# Fitting a helical minibinder to a NUDIX domain protein

The target was a NUDIX domain-containing protein from Actinomycetota, part of a family known for hydrolyzing nucleoside diphosphate derivatives. The site was a largely hydrophobic stretch of beta sheet, bordered by helices and loops.

Target sequence: MDETTNDQGAPAATPTLGVGAIVVRDGHLLMVRRAQEPALGLWSIPGGKVERSEYLADALRREVQEETGLEVDVGELAGFFEVIGDGTHYVIMDFLATYTGAEEPRPGDDVDRARWVPLDDIASLDCTPRFVELLTAWGVL

Starting minibinder, 92 residues: MPRLSADELAAMTKVFGEALRANGASRDEAADYQHRFIDYMFDAYEYDGGDSEDLLDEIEDRFDDDDDLSDDEKEFLRDVFEEVRERLRERQ

Folding the sequences together gives this model.
Amino acid sequence: MDETTNDQGAPAATPTLGVGAIVVRDGHLLMVRRAQEPALGLWSIPGGKVERSEYLADALRREVQEETGLEVDVGELAGFFEVIGDGTHYVIMDFLATYTGAEEPRPGDDVDRARWVPLDDIASLDCTPRFVELLTAWGVL
Amino acid sequence: MPRLSADELAAMTKVFGEALRANGASRDEAADYQHRFIDYMFDAYEYDGGDSEDLLDEIEDRFDDDDDLSDDEKEFLRDVFEEVRERLRERQ
Repeated sequence: MDETTNDQGAPAATPTLGVGAIVVRDGHLLMVRRAQEPALGLWSIPGGKVERSEYLADALRREVQEETGLEVDVGELAGFFEVIGDGTHYVIMDFLATYTGAEEPRPGDDVDRARWVPLDDIASLDCTPRFVELLTAWGVL
Repeated sequence: MPRLSADELAAMTKVFGEALRANGASRDEAADYQHRFIDYMFDAYEYDGGDSEDLLDEIEDRFDDDDDLSDDEKEFLRDVFEEVRERLRERQ
């Protein structure tokens, strides 16, 4: 069976799936700043790619712990968005999530900052493309 | 291949959450079923040629075949899926 030949430059491929956690506590959003390319130095919510054989909620809990050291409860979906360009197609699913513990976030492998950012301060940060637009559309901001 | 957009998939998933809560699921239960819905949705994503009702049918089939769910849970979810279809038709 030869599945490589029947599309216009791409297999009938599933996009790469990513997840992100929207954690709001006391008027603050949990945010991280990337320490590696692409998007070096830009702020976003914690998250990352879904690994093969991994459920989405498990991927999200894993990424939040890796990047911030926090263990969260994953809630309902806030929204999906796509990132398309230069031969890539990502679908990113952002979920509401909660943290009720007392620890402060600590940056992990791929991030150099992990912080509770007041919601009013987010627009002054250098965020990933469309970050403020999307969270506003979803009612988070 | 014009499958549903990411916005349409997200809307379908949110309507499922709303229907779950309207039929008595707790917040935690609704989140858990919604996560499973999304997992099943992307397992079915490569199916070509269907609209939102076709995709919902594929997802519901996966719930019906899920041996980890009780018969009572499956019956509850069938009621939820009927409500999802009604709500999505009203939004068109």

No experiment backs the structures or binding outcomes described here; all are computed predictions.

Two binder helices lay across the site. Helix 1 ran over the target's L77, F80 and E82, while helix 2 reached from the target's V74–E76 strand toward L56, F95 and M93. Just beyond helix 2, a binder loop met the target's P15. A script chose the substitutions and applied each set to the working design, meaning the best one found up to that point.

## The helices over the sheet

The A10I + A30H form of the binder was predicted to grip the target far less tightly than the start. Binder A10 had rested against target F80, while binder A30 only grazed target E76. With both changed, the binder could not be placed reliably. A beta-branched isoleucine may have fitted poorly between helix 1 and the sheet, but its effect could not be separated from the histidine's.

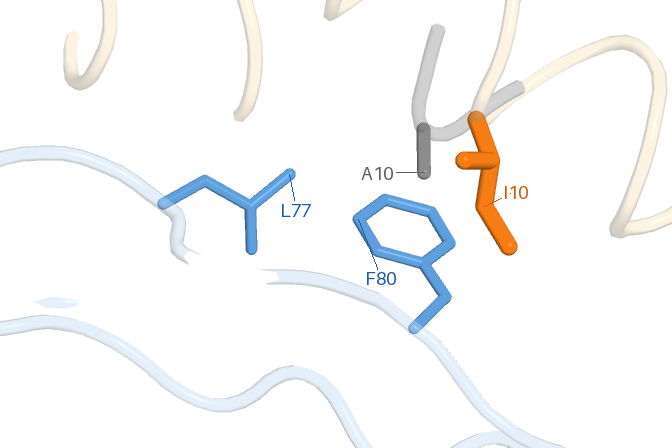
A10I beside target L77 and F80, with the old side chain in gray, the new one in orange and target residues in blue. In every panel, a dashed line is a polar contact in that particular model; the text follows the consensus of the predictions, so the two can differ.

If I had to sum up the prediction for F42K in a word, it'd be worse. On helix 2, the binder's F42 had nestled among target L17, F80 and M93, and the lysine version had no dependable binding mode. The likely cost was trading an aromatic ring for a charge in oily surroundings, where little could make up for the water that a buried lysine sheds.

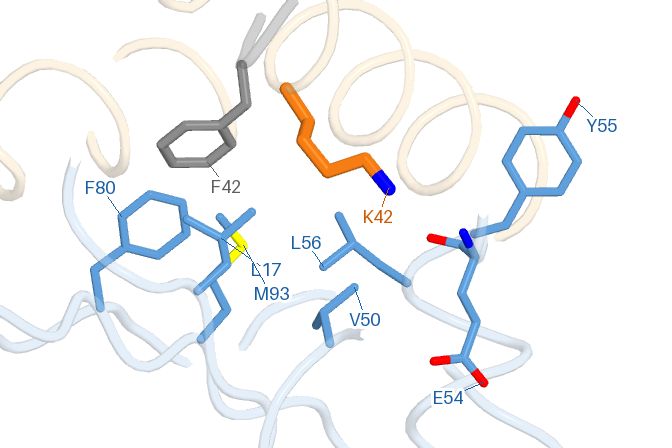
F42K with nearby target residues, including L17, L56, F80 and M93.

The computed consequence of Q34D was greatly weakened binding. Binder Q34, on helix 2, had lain along target E76 and hydrogen-bonded to the backbone of target L77. No convincing complex emerged with aspartate, which is shorter, lacks glutamine's donor group and would bring a negative charge close to that glutamate. Any of these could have contributed.

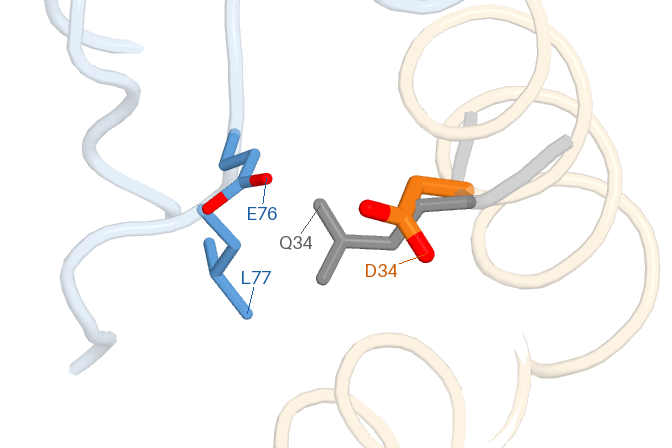
Q34D next to target E76 and L77.

With A10K + R27Y, the binder was expected to hold the target much more loosely. Binder A10 had touched target F80, and R27, on binder helix 2, had just brushed target E76. The new arrangement was too uncertain to read. Lysine may have suited the hydrophobic surface poorly, or losing arginine's charge near the glutamate may have mattered.

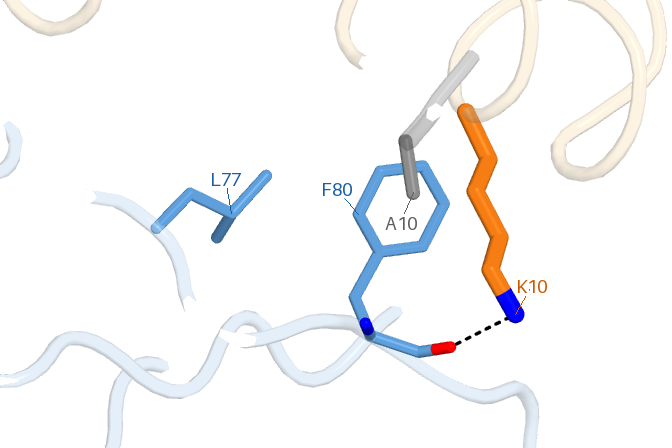
A10K near target L77 and F80.

The modelled verdict on A31Y was far worse. The binder's A31, on helix 2, had sat directly against target G75, and the tyrosine version found no clear way to dock. Alanine facing glycine lets a helix come very close to a strand, so there was probably no room for a ring. The starting sequence remained the working design.

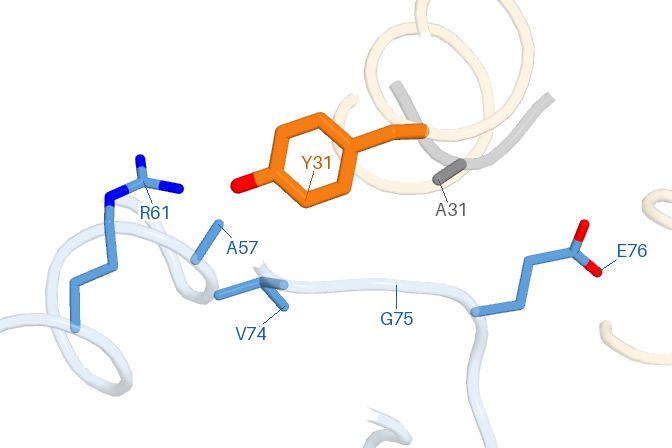
A31Y laid onto the earlier design's pose, among target A57, R61, V74, G75 and E76.

## The loop and the neighboring hydrophobic patch

Y45W + E46P strengthened predicted binding. In the binder's loop, Y45 had leaned on target P15, and E46 had made no lasting contact. The new tryptophan covered target T14 as well as P15 and hydrogen-bonded to the backbone of target A13, which the proline lightly touched. The larger ring and its NH donor offered one explanation, though proline may also have stiffened the loop. Both substitutions entered the working design.

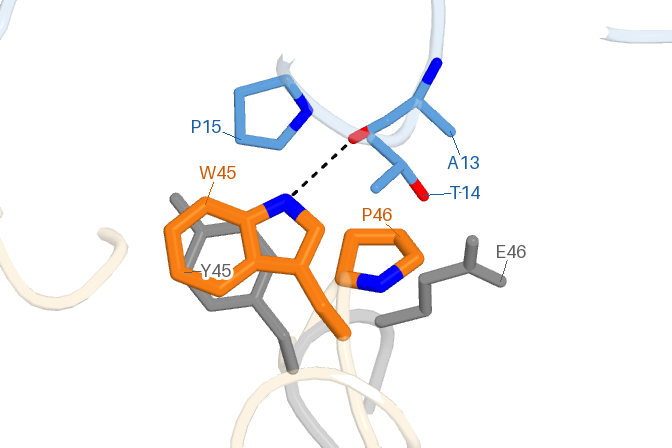
Y45W + E46P alongside target A13, T14 and P15.

The I38W form had a much weaker computed grip than this new working design. Binder I38, on helix 2, had fitted against target L56 and F95, and tryptophan left the binder without a trustworthy placement. Both side chains are hydrophobic, so size and shape were the likelier problem: in the middle of the interface, a rigid double ring could have propped the surfaces apart.

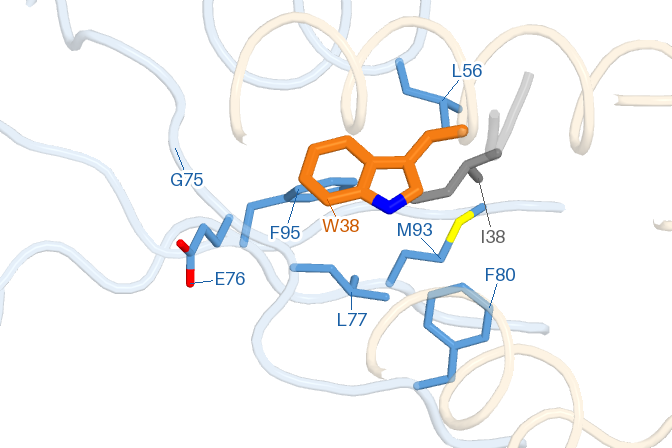
I38W among target residues including L56, L77, F80, M93 and F95.

In a word, the prediction for W45T was worse. The binder's tryptophan had engaged target A13, T14 and P15, whereas threonine kept no stable contact. Because binder P46 was still present, proline evidently could not make up for the missing ring. This supported a large side chain at position 45, without settling how much tryptophan had added over tyrosine.

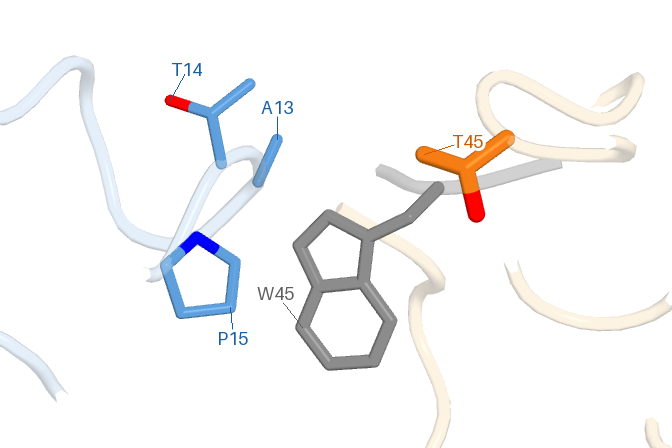
W45T beside target A13, T14 and P15.

## Along the target's strands

The predicted result of L9I + A31W was sharply weakened binding. Binder L9, on helix 1, had contacted target F80, and binder A31 had faced target G75. No reliable complex was found for the pair. The resemblance to A31Y made crowding at position 31 the natural suspect, although L9I was not tested alone.

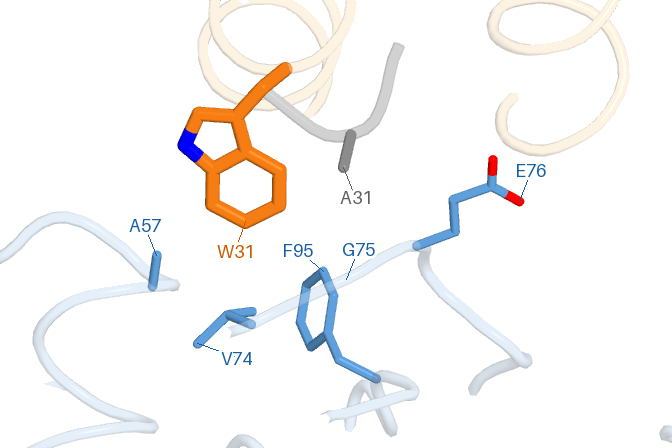
A31W with target A57, V74, G75, E76 and F95.

The A6Q + D7S binder was modelled as gripping less tightly. On binder helix 1, A6 had touched target E82, but glutamine lay against target F80 instead. Serine lost the faint contact that binder D7 had made with that same ring. Farther away, binder K14 stopped packing against target A78, and binder M41 and F42 both left target F80. These scattered losses suggested a shift in how the helices sat, which could not be assigned to either substitution.

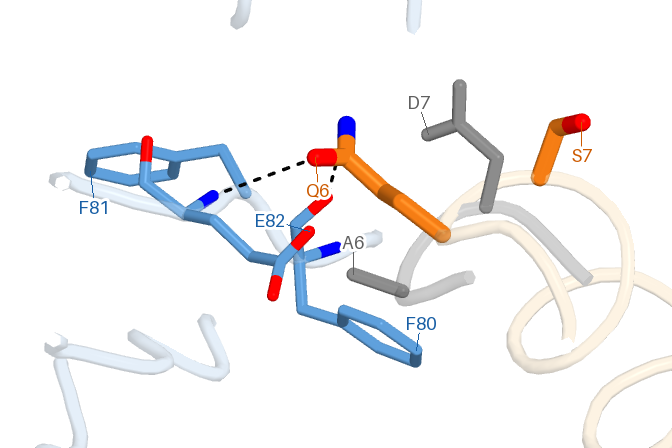
A6Q + D7S near target F80, F81 and E82.

I'd sum up the computed outcome of T13H + D39V as far worse. Binder T13, on helix 1, had rested on target L77. Binder D39, on helix 2, had met target Y55 and, in this working design, hydrogen-bonded to the backbone of target L56. The variant's position on the target was unresolved. Valine's side chain cannot make that bond, and histidine may have been too bulky, so either could have been responsible.

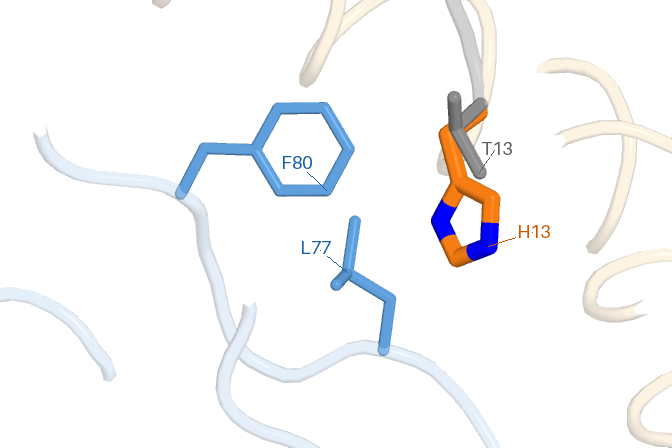
T13H superimposed on the earlier design's pose, with target L77 and F80.

Q34E brought a large loss of predicted binding. Binder Q34 had again been touching target E76 and bonding to the target's L77 backbone, and glutamate gave no credible docked structure. Since glutamate nearly matches glutamine in shape, short reach could not explain both this result and Q34D. The two acids shared a missing amide donor and a negative charge near target E76, making those the more plausible causes.

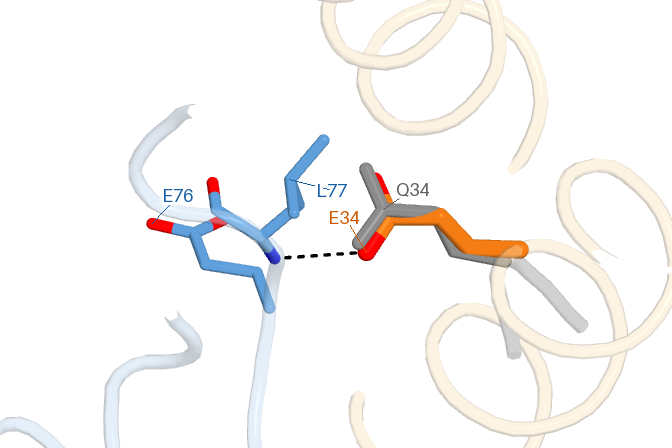
Q34E beside target E76 and L77.

## The contact face of helix 2

The D39E form of the binder was predicted to grip the target more tightly. Like aspartate, glutamate touched target Y55 and hydrogen-bonded to the target's L56 backbone, but it also packed against L56. Elsewhere, binder I38 gained contact with target F80, while binder H35 lost target A57. The extra methylene may have let the acid reach its partner with the helix seated more comfortably. D39E was carried forward with the loop substitutions.

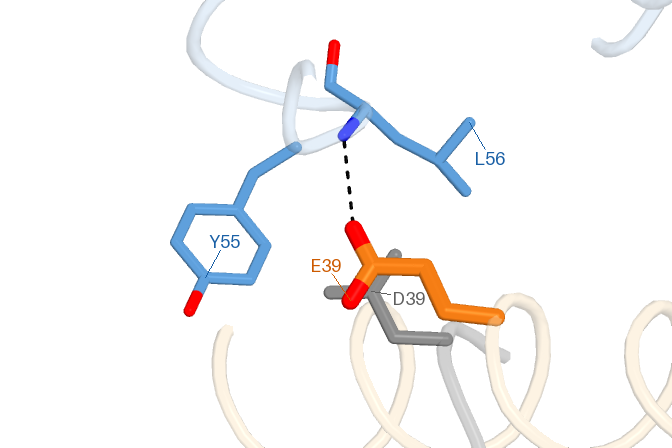
D39E next to target Y55 and L56.

Put briefly, A31K + F42L came out far worse in the prediction. Binder A31 had by now been touching target G75 and E76, and lysine kept only G75. Binder F42 had spanned target P15, L17, F80, V91 and M93, whereas leucine reached L17, L56 and M93. Binder W45 picked up target V91, but binder I38 lost target F80 and binder P46 lost target A12. Both crowding at position 31 and thinner coverage at position 42 fitted the earlier results, and this design could not distinguish them.

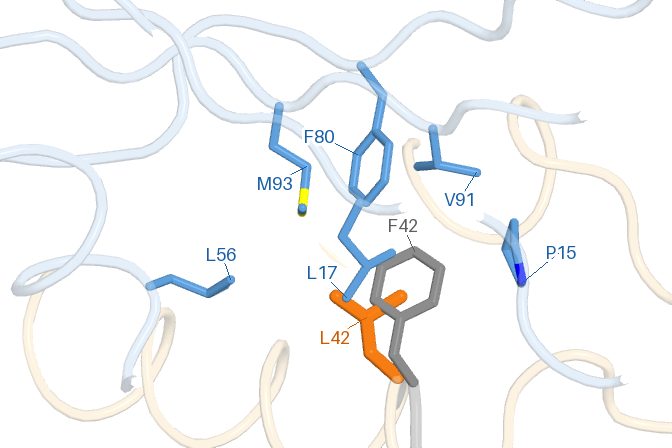
F42L among target P15, L17, L56, F80, V91 and M93.

## Helix 1 and the binder's outer surface

The modelled consequence of A6I was strengthened binding. Binder A6 had reached only target E82, while isoleucine kept that contact and extended to target F80 and V91. A larger hydrophobic side chain probably filled spare room at the edge of the patch, a job for which the polar glutamine in A6Q + D7S would have been less suited. A6I joined the working design.

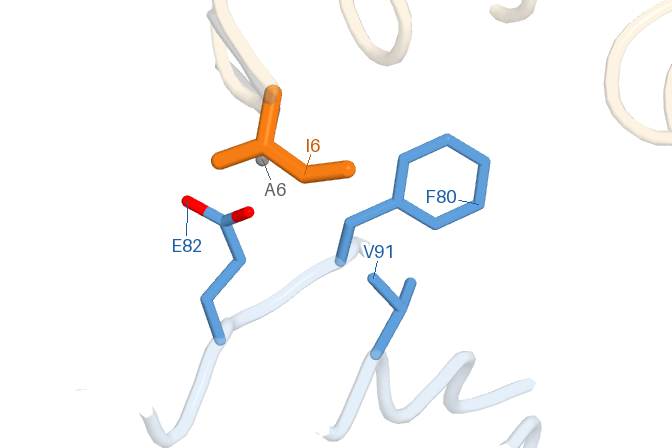
A6I with target F80, E82 and V91.

The A10M form was expected to hold the target about as tightly as the working design. Methionine kept alanine's contact with target F80 and added target G79, while binder A31 gained contact with target E76. The added contacts brought no clear benefit, so alanine stayed. Position 10 could evidently take a larger residue, perhaps because methionine is flexible and uncharged, and size alone was therefore a poor explanation for the A10I and A10K pairs.

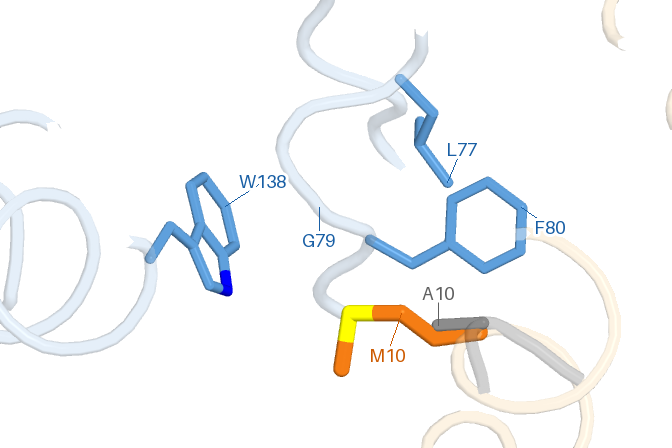
A10M near target L77, G79, F80 and W138.

My one-word summary of the prediction for G17Y would be neutral. Binder G17 had hardly reached target E76. Tyrosine lay against it, but the salt bridge between binder R21 and that glutamate disappeared. One interaction seemed to have been exchanged for another of similar worth, and the substitution was not kept.

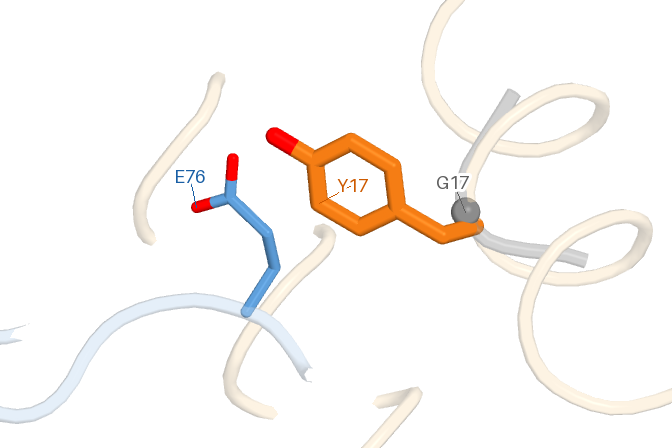
G17Y beside target E76.

L9R left computed binding about the same. At binder position 9, arginine rested against target F80 as leucine had. Its long hydrocarbon stem and flat charged tip can both sit against an aromatic ring, which may explain the tolerance. The working design retained leucine.

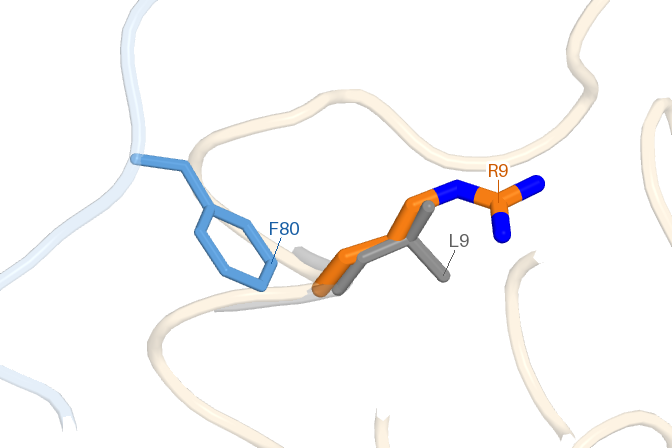
L9R next to target F80.

The R91M binder was predicted to grip about as tightly as before. This position, on binder helix 4, made no persistent target contact with either side chain. Binder P46 gained contact with target P11, a distant change with no obvious link to the substitution, and R91M was not adopted.

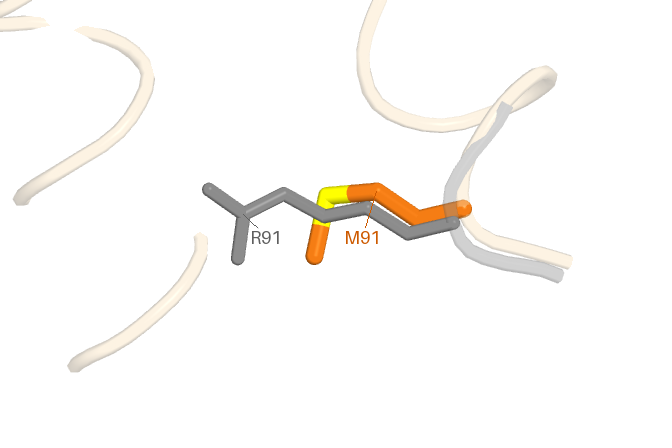
R91M, with no target residue close enough to be drawn.

## The interface as a whole

The best design combined A6I + D39E + Y45W + E46P. It was predicted to bind far better than the start, and its interface was modelled with confidence.

Final sequence: MPRLSIDELAAMTKVFGEALRANGASRDEAADYQHRFIEYMFDAWPYDGGDSEDLLDEIEDRFDDDDDLSDDEKEFLRDVFEEVRERLRERQ

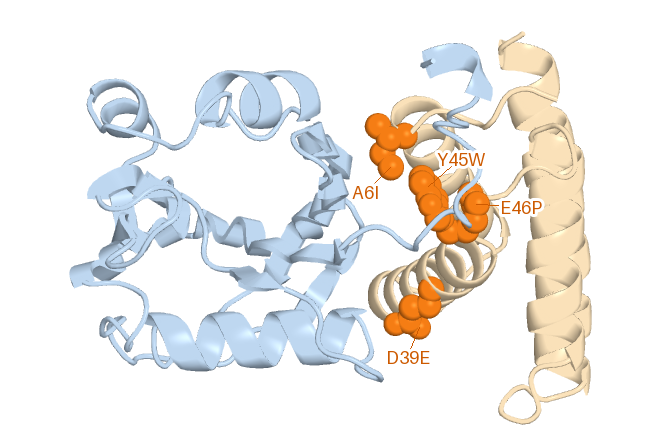
The whole final complex, with the target in pale blue, the binder in pale orange and the side chains that differ from the start as orange spheres.

The predictions favored a closely fitted hydrophobic center on helix 2. That meant a medium-sized aliphatic residue, binder I38, against target L56, L77, F80 and F95, and an aromatic one, binder F42, against target L17, F80, V91 and M93. Binder position 31 did best as a small alanine opposite target G75.

Around this center, they favored polar side chains that could bond to the target's backbone: a neutral amide at binder 34 for target L77, and glutamate over aspartate at binder 39 for target L56. Binder K14 and H35 also bonded to backbone, at target A78 and G75, and binder R21 paired with target E76, but these three were never varied.

The predicted gains came toward the edges, with a larger hydrophobe at binder 6, the longer acid at 39, and the binder's W45–P46 loop, which ended up against target A12, T14, P15 and H89. Binder positions 9, 10 and 17 each tolerated a replacement without benefit.

The predictions argued against bulk at binder 31 or 38, an acid at 34, lysine at 42 and a small side chain such as threonine at 45. Isoleucine or lysine at 10, histidine at 13, valine at 39 and leucine at 42 also called for caution, though each was seen only alongside another substitution.